# Building a nanobody interface, one change at a time

Our target is the DUF6593 domain-containing protein from unclassified Peniophora, and the chain shown may be one domain of it. The binder is a nanobody, a single antibody domain that usually grips its target with three loops: CDR1, CDR2 and CDR3. Everything here is computed, not measured: a model generates the interfaces, and scoring them gives the predicted effect on binding.

Here is the target: MELHFMSEDILNTIARDHHGKPVYRIATSSALIPINRTTTISRFEPCTHEDEKLDEATKTALEGDEGDTDLAGYDEHVVAQIVWHGMKQSVFKFAGLEILLKVDEYLPPTSVMKRRRTLNASSGDAYQWAFDERHCWLEEAASRPSGKGVVVAKFHQSVAGLKQNCKHSRLDIDRSLLPILDEVLVSFVWCERRRTERELKSTLGSLSQHL

And here is the starting nanobody: QVQLVESGGGLVQAGGSLRLSCAVSGRTEDLPIMGWFRQAPGKEREFVAGILVKNGYTYVADSAKGRFTISRDNAKNSVYLQMDSLKPEDTALYYCAAREKPGFMYFATSEEYDYWGQGTQVTVSS

Predicted starting complex, target first:
Amino acid sequence: MELHFMSEDILNTIARDHHGKPVYRIATSSALIPINRTTTISRFEPCTHEDEKLDEATKTALEGDEGDTDLAGYDEHVVAQIVWHGMKQSVFKFAGLEILLKVDEYLPPTSVMKRRRTLNASSGDAYQWAFDERHCWLEEAASRPSGKGVVVAKFHQSVAGLKQNCKHSRLDIDRSLLPILDEVLVSFVWCERRRTERELKSTLGSLSQHL
Amino acid sequence: QVQLVESGGGLVQAGGSLRLSCAVSGRTEDLPIMGWFRQAPGKEREFVAGILVKNGYTYVADSAKGRFTISRDNAKNSVYLQMDSLKPEDTALYYCAAREKPGFMYFATSEEYDYWGQGTQVTVSS
């Protein structure tokens, strides 16, 4: 499965499949104070109730809006929220759980540099997010004889070009992960944001900037 | 056919402890999520604790954090709820439940569980 992100800002985007069908919204509130910014991750579901379906004329009017005009046929259901704290751990809130998890509880670090994080999936399988300055990918927890895990999801950054030739960033996800797609996406958002923070530290040498 | 049977309920004084057991029969694989729910008289069923059976990772509701521990015993095909520092407000009918589908976001959603036990009564006197 491919999730294409319509914006380079991973905290404010829509993820679509390779057919252009909307799958997720990622939206971050504009807090007056940078502390307690909340990213809300929502899943799109096709409208299932007749009262929620729009006629063709109404859909055409709504579809006359920018690059997300086809959203009128969908309901949104919150999957999770990420609360960003400046000096403290991020906190995850999953819909329907009423349970708050600190990032080190949800995604325990497995290395000294914290560039690897365990995802204990609700399927009972374990995976490992890994990232460096340029890359973010998910591996199965089981090692191969070569010492490398099997890559089951990989983020591809956008390709710059002429306006008509721009390619969106995408997350490539193995089909075996579809039962836990929400968990993969929620954990990805945090890991990719963490990667970009480390990229800025290594290139600018400044700790005062926040992106 | 999956069957869940709870045991270990009873009457206990406040500050006491109980251990609930959930015996699973009819299937020993492919139940990725198990949990405990409770229902007090006149209230809706609420989540208490959940476990990812394969890797033993656990979640406990905020009302029970630090007091209750969920665990498993693969050799006996059983899930346990250790309840310590019991309070009168813990008085309820306790249910074991299992879900065939993964879904971390569904741990506390009772409608998403496929199999339910009959429940075991826990009564905490003041």

Residues are numbered sequentially along each chain, not by an antibody scheme.

How does the starting design sit? The model gives no placement we can trust, so we can't say which binder residues touch the target. In CDR1 we have L31, P32 and I33. CDR2 runs through L52, K54, N55, Y57 and Y59. CDR3 is long, and its middle reads P102, G103, F104, M105, Y106, F107, A108. Each design below changes one or two residues of the best design so far. Pause after each change is introduced, and make your guess.

## Design 1: I33T

We begin in CDR1, at I33. This is a greasy, branched side chain, and threonine is similar in shape but carries a hydroxyl. With no reliable placement, I33 has no target contacts we can name.

The calculation disfavors the change, and the starting design stays the best so far. T33 has no dependable placement either, so the contacts offer no explanation. All we can say is that a more polar residue here isn't predicted to help.

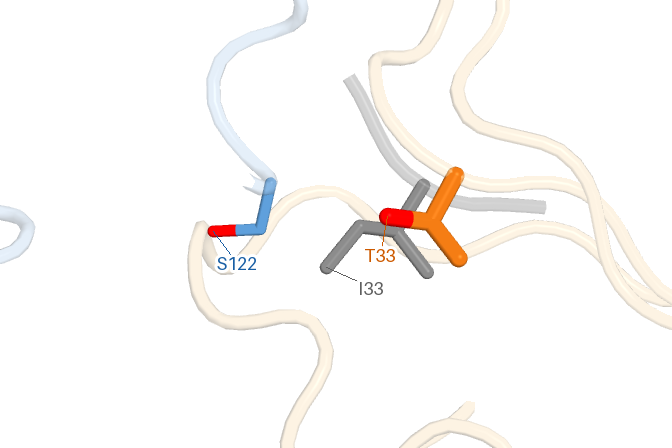
Close-up of I33T, with the old side chain in gray, the new one in orange and target residue S122 in blue. Dashes in these pictures mark polar contacts in a single prediction; only those that persist from model to model count as bonds in the text.

## Design 2: I33F + P102R

We stay at I33 but now go larger, to phenylalanine. At the same time P102, in CDR3, becomes arginine, trading a compact ring for a long, positively charged chain. Neither old residue has a contact we can trust.

Predicted binding is weaker, and the starting design is kept. The new residues have no reliable contacts. Because the two changes come together, we can't tell which one costs more, or whether both do.

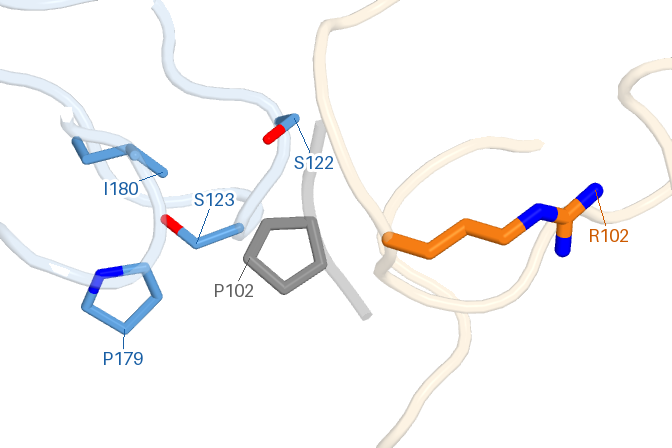
Close-up of P102R, with target residues S122, S123, P179 and I180 drawn.

## Design 3: P32T + L52P

Next comes a pair across two loops. P32 in CDR1 becomes threonine, and L52 in CDR2 becomes proline. Leucine is a flexible greasy side chain, while proline is compact and stiffens the backbone. Again, the old residues have no dependable contacts.

Predicted affinity falls, so neither change is carried forward. The interface remains unplaced, and the loss can't be assigned to one residue. Stiffening CDR2 is one possible cause, but only a possible one.

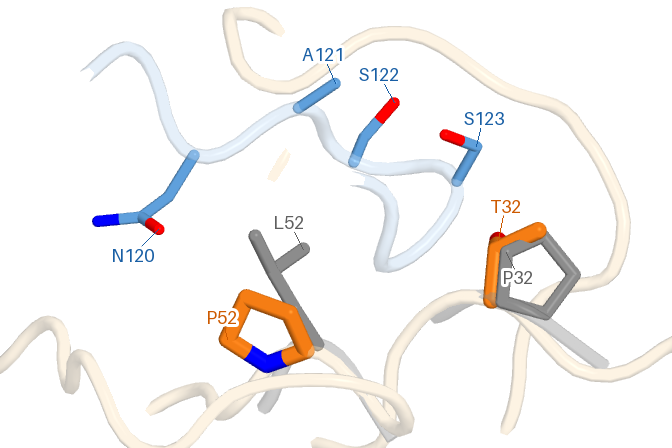
Close-up of L52P and P32T, with target residues N120, A121, S122 and S123 drawn.

## Design 4: G103R

Now a single change in CDR3. G103 has no side chain at all, and arginine brings one of the longest, with a positive charge. What G103 touches is still unknown.

The calculation disfavors this one too, and G103 stays. There are no trustworthy new contacts to read. Since the change stands alone, the predicted loss does belong to it, and the likely reason is bulk where there was none.

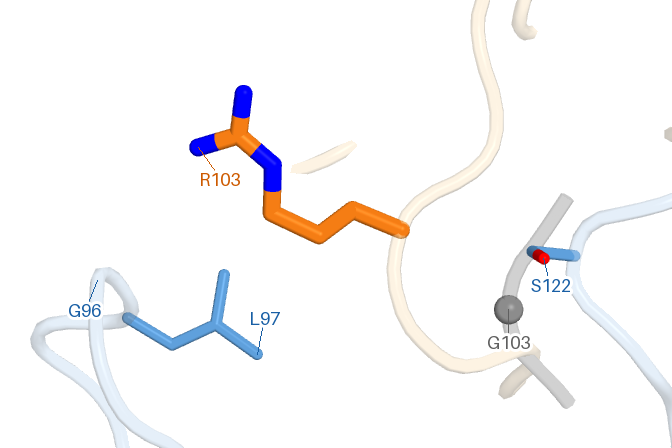
Close-up of G103R, the old binder laid onto the new pose, with target residues G96, L97 and S122 drawn.

## Design 5: P32T + Y59E

P32T returns, this time with a change at Y59, near the end of CDR2. Tyrosine is large and aromatic; glutamate is smaller and negatively charged. Neither old residue has a contact we can rely on.

Predicted binding weakens, and the starting design remains the best so far. No contacts appear that would explain it. Losing an aromatic surface at 59 may matter, but P32T is in the mix as well.

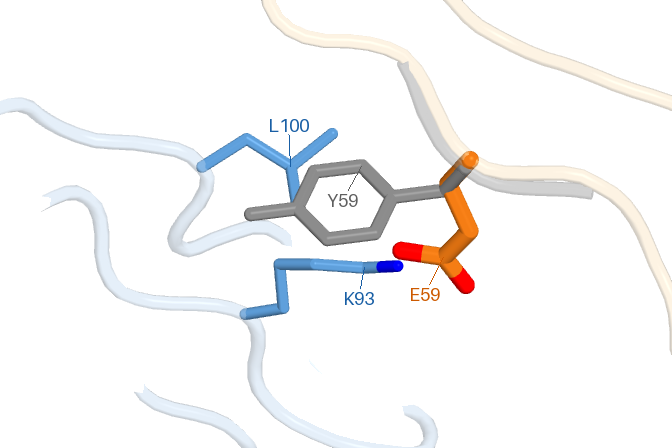
Close-up of Y59E, the old binder laid onto the new pose, with target residues K93 and L100 drawn.

## Design 6: P32K

Back to P32 in CDR1, now alone and changed to lysine. A short, rigid ring gives way to a long, flexible, positively charged chain. P32 itself has no known contact.

This change is favored by the calculation, and P32K becomes part of the best design so far. K32 now rests against the target's S123, a polar loop residue. The likely reason is reach: lysine is long enough to meet that surface, and its polar end is at ease beside a serine.

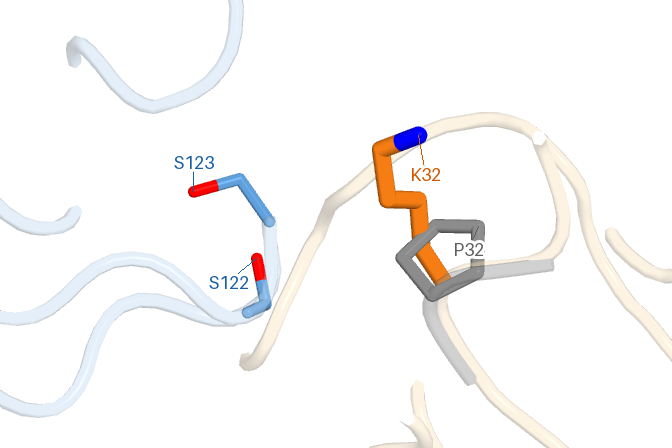
Close-up of P32K, with target residues S122 and S123 drawn.

## Design 7: L52F + F104V

We can now see the old contacts. L52 in CDR2 lies against the target's S122. F104 in CDR3 sits among the target's F94, Y106 and E183, and its backbone hydrogen-bonds to S122 and E183. The design changes L52 to phenylalanine and F104 to valine.

Predicted affinity drops sharply, and both changes are set aside. The reliable placement disappears. Valine is much smaller than phenylalanine and has no ring, so it probably fills less of the space beside F94 and Y106. Still, L52F could share the blame.

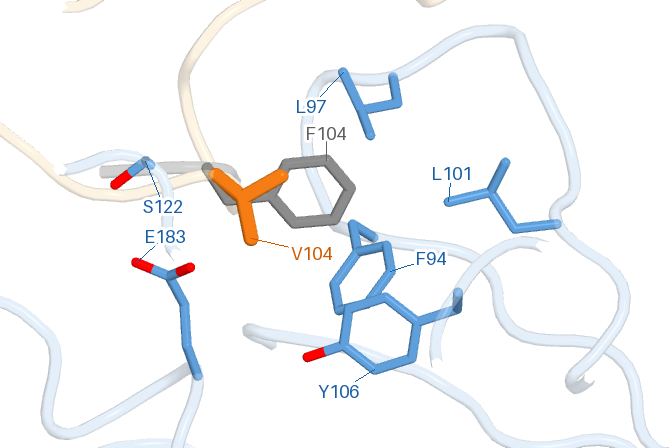
Close-up of F104V, with target residues F94, L97, L101, Y106, S122 and E183 drawn.

## Design 8: L52E

Here L52 is changed alone, to glutamate. The leucine still packs against the target's S122, and the new residue replaces its greasy surface with a negative charge.

Predicted binding is far weaker, so L52 stays. E52 has no dependable contact, and the whole interface loses its placement. With only one change made, the loss is glutamate's, most likely because a charged group is a poor substitute for leucine's apolar packing.

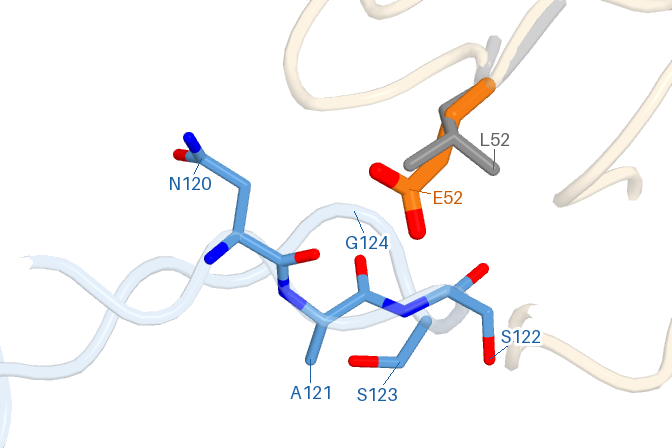
Close-up of L52E, the variant laid onto the earlier design's pose, with target residues N120, A121, S122, S123 and G124 drawn.

## Design 9: G103S + M105V

Two changes in CDR3. The backbone of G103 hydrogen-bonds to the target's S122. M105 reaches the target's V79, F94, D182 and E183 with its long, flexible side chain. Serine adds a small polar group at 103, and valine shortens the side chain at 105.

The calculation strongly disfavors the pair, and the best design so far is unchanged. Neither new residue is reliably placed. Valine probably can't reach as far as methionine, though the serine may also contribute.

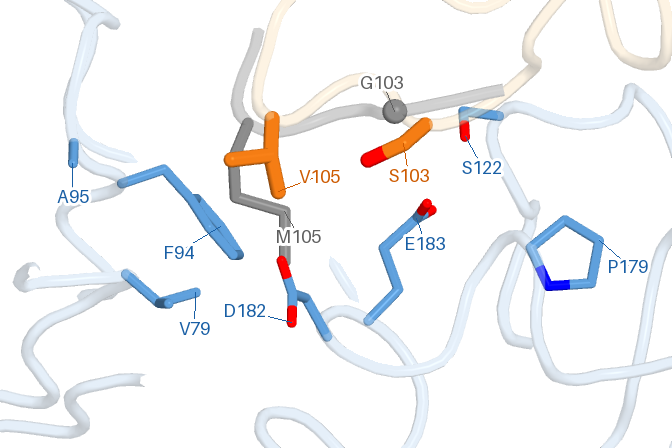
Close-up of M105V and G103S, the variant laid onto the earlier design's pose, with target residues V79, F94, A95, S122, P179, D182 and E183 drawn.

## Design 10: G103S + M105F

The same serine goes in at 103, but M105 now becomes phenylalanine, which is large, greasy and aromatic. The contacts at stake are the same: G103's backbone with S122, and M105 against V79, F94, D182 and E183.

Again there is a large predicted loss, and neither change is kept. No dependable contacts remain. Phenylalanine is stiffer than methionine and may fit this surface less easily, but with G103S alongside, that is only a guess.

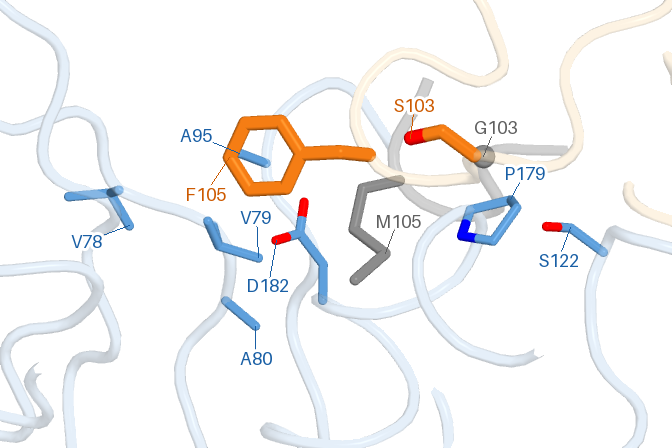
Close-up of M105F and G103S, the variant laid onto the earlier design's pose, with target residues V78, V79, A80, A95, S122, P179 and D182 drawn.

## Design 11: P102R + M105F

G103 is left alone this time. P102 packs against the target's S122, S123, P179 and I180, and M105 makes the contacts we have just seen. They become arginine and phenylalanine.

Predicted affinity falls steeply, and the best design so far stands. Both new residues lack a trusted placement. A long, charged arginine is an unlikely replacement for a compact proline next to P179 and I180, but the two effects can't be separated.

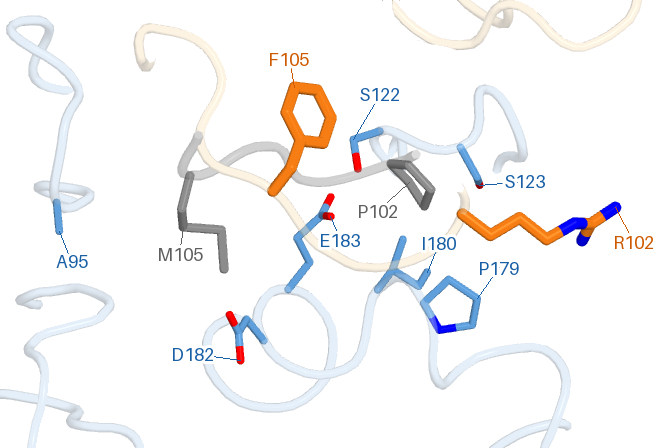
Close-up of M105F and P102R, the variant laid onto the earlier design's pose, with target residues A95, S122, S123, P179, I180, D182 and E183 drawn.

## Design 12: Y57N + P102L

In CDR2, the side chain of Y57 hydrogen-bonds to the backbone of the target's E105. It becomes asparagine, while P102 becomes leucine, which keeps the grease but adds length and flexibility.

This pair is heavily disfavored by the calculation and goes no further. Neither new residue has a reliable contact. Asparagine is shorter than tyrosine, so it may not reach E105, but leucine's part in the loss is unknown.

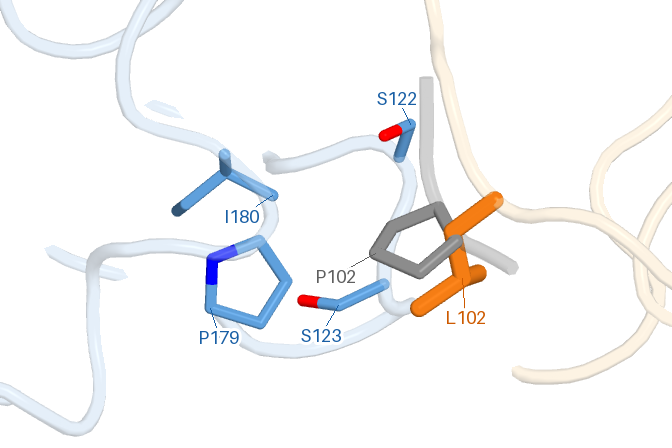
Close-up of P102L, with target residues S122, S123, P179 and I180 drawn.

## Design 13: G103R + M105Y

Arginine comes back at 103, where the glycine's backbone bonds to the target's S122. M105, packed against V79, F94, D182 and E183, becomes tyrosine, an aromatic with a polar tip.

Predicted binding is much weaker, and both original residues stay. The placement is lost once more. Arginine's bulk at 103 is a plausible cause, though tyrosine may add to the damage.

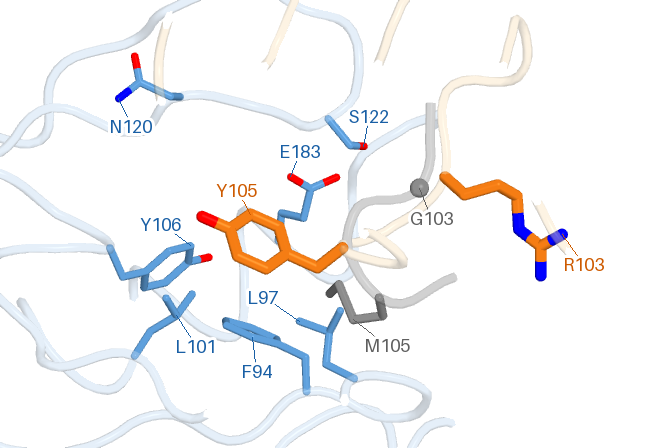
Close-up of M105Y and G103R, with target residues F94, L97, L101, Y106, N120, S122 and E183 drawn.

## Design 14: Y106G + A108S

We move further along CDR3. The binder's Y106 has no lasting contact with the target, while A108 packs on L97. Tyrosine becomes glycine, losing its whole side chain, and alanine becomes serine, gaining a hydroxyl.

Predicted affinity rises, and both changes join the best design so far. G106 now makes a backbone-to-backbone hydrogen bond with the target's A95. S108 does the same with G96, packs on L97 and E98, and uses its side chain to bond to E98's backbone. F107 gains a backbone bond to G96, and K54 packs on D125. In exchange, K32 loses S123 and P102 loses S122. Serine's added polarity plausibly helps, but the two changes share the credit.

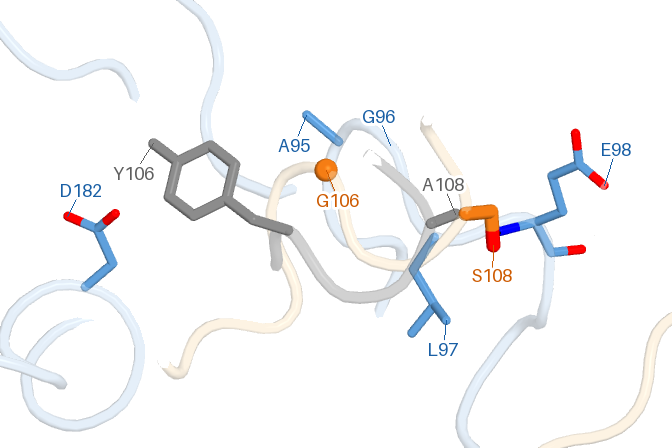
Close-up of A108S and Y106G, with target residues A95, G96, L97, E98 and D182 drawn.

## Design 15: L52F

L52F is now tested alone. In this design L52 packs on the target's S122 and G124, and phenylalanine would put a larger, flat ring there.

The calculation disfavors it by a wide margin, so L52 stays. F52 has no dependable placement. The likely reason is size: the larger ring may not be accommodated with the rest of the binder as it stands.

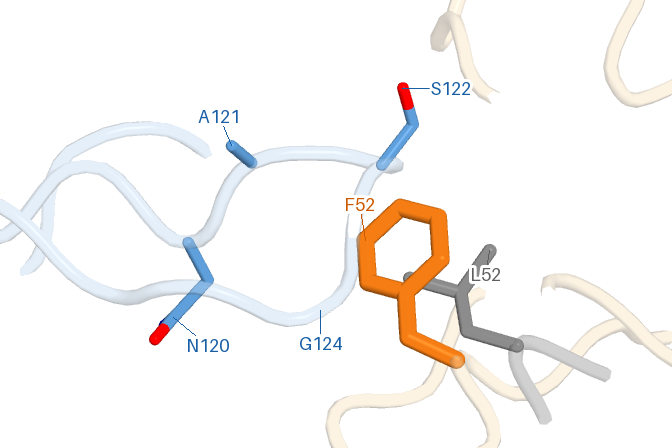
Close-up of L52F, with target residues N120, A121, S122 and G124 drawn.

## Design 16: Y57F + M105P

Y57 now packs on the target's N120, and M105 on V79 and A95. Phenylalanine removes only tyrosine's hydroxyl, whereas proline replaces a long side chain with a short ring.

Predicted binding is far weaker, and neither change is kept. F57 still packs on N120, but P105 loses V79 and keeps only a slight touch on A95. Elsewhere, K54 lets go of D125, P102 of I180, and G106 loses its backbone bond to A95. Proline's shorter reach fits the lost contact at V79, though the changes were made together.

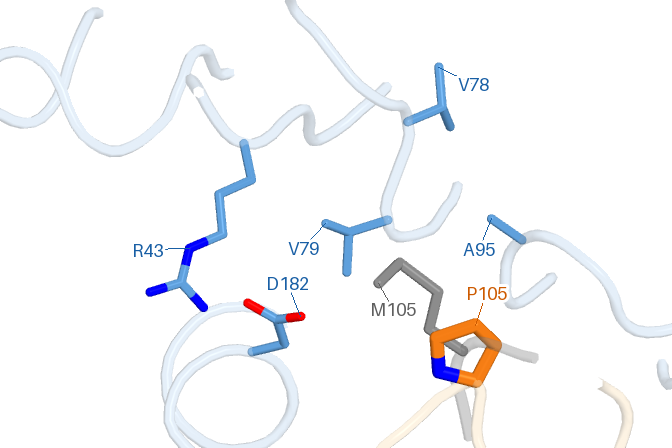
Close-up of M105P, with target residues R43, V78, V79, A95 and D182 drawn.

## Design 17: L52F + F107L

L52F appears again, now paired with a change at F107 in CDR3. L52 touches S122 and G124. F107 packs on the target's L97 and holds a backbone bond to G96. Leucine at 107 would be smaller but still greasy.

Predicted binding is far stronger, and both changes are carried forward. F52 packs on N120, A121 and S122, where an aromatic ring offers more surface than leucine. N55 now packs on N120 and bonds to the backbone of A121, and K32 meets S123 again. K54 loses D125, Y59 loses L101 and P102 loses I180. L107 keeps both of F107's contacts, so the contacts don't show why F52 does well only in this company.

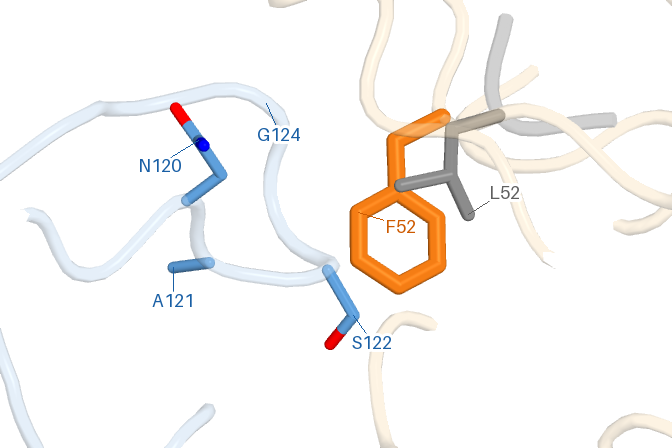
Close-up of L52F, with target residues N120, A121, S122 and G124 drawn.

## Design 18: G106A

Finally, G106, whose backbone bonds to the backbone of the target's A95, becomes alanine. That adds a single methyl group.

Predicted affinity falls by a large amount, and G106 stays. A106 has no lasting contact with the target. F104 gains L101, and M105 swaps A95 for F94 and D182, yet this extra packing doesn't make up the difference. Even a methyl group may be too much here, although the contacts alone hardly account for so large a drop.

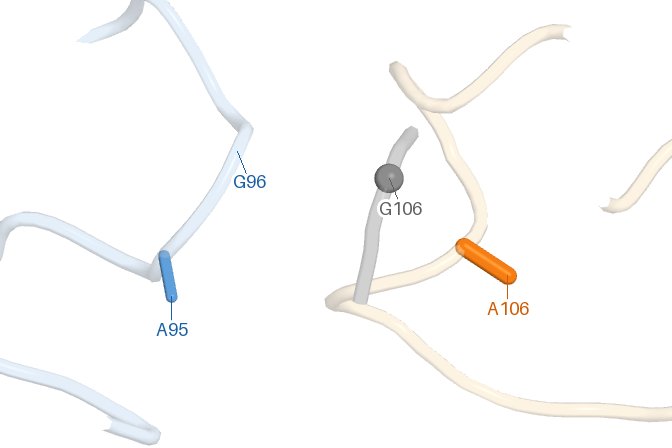
Close-up of G106A, with target residues A95 and G96 drawn.

## The best design, and what this target wants

The best design overall is the one from design 17. It carries P32K, L52F, Y106G, F107L and A108S, and its predicted binding is far stronger than the start's, with an interface the model now places confidently.

The final nanobody: QVQLVESGGGLVQAGGSLRLSCAVSGRTEDLKIMGWFRQAPGKEREFVAGIFVKNGYTYVADSAKGRFTISRDNAKNSVYLQMDSLKPEDTALYYCAAREKPGFMGLSTSEEYDYWGQGTQVTVSS

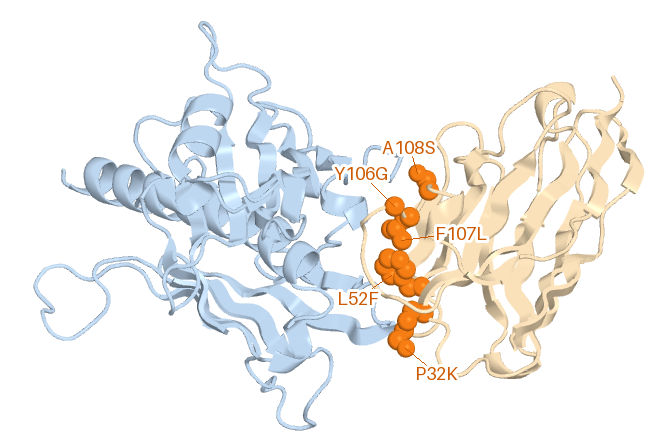
The whole final complex, target in pale blue and binder in pale orange, with the side chains that differ from the start shown as orange spheres.

The predictions favor a binder that lines CDR3 up along the target's A95 to E98 and settles CDR2 over N120 to D125. In CDR3, position 106 wants glycine, since even alanine is predicted to cost a great deal. Position 108 does well with a small polar serine, which bonds to the backbone of G96 and E98, and leucine at 107 covers L97. G103 is best left without a side chain: arginine alone is disfavored, and serine fared poorly in mixed company.

F104 fills a largely greasy area around F94, L97 and Y106, so a large aromatic looks right. M105 seems to want its long, flexible side chain, as valine, phenylalanine, tyrosine and proline all came with predicted losses. P102 looks best kept compact. For these three positions the evidence is softer, because every change came with a partner.

In CDR2, position 52 wants a greasy residue, never a glutamate. Phenylalanine is favored there only alongside leucine at 107, a reminder that a side chain rejected in one setting may suit another. N55 bonds to the backbone of A121, G124 and D125, and Y57 to that of E105, so polar side chains with the right reach are useful here. Y59 adds aromatic cover over L97 and I99.

Charge matters too. The target shows acidic residues at D125 and E105, and the binder's K54 and K65 form salt bridges with them, while K32 reaches S123. The predictions favor keeping those lysines, and they give good reason to avoid acidic side chains in CDR2, bulk at 103 and 106, and short replacements at 104 and 105.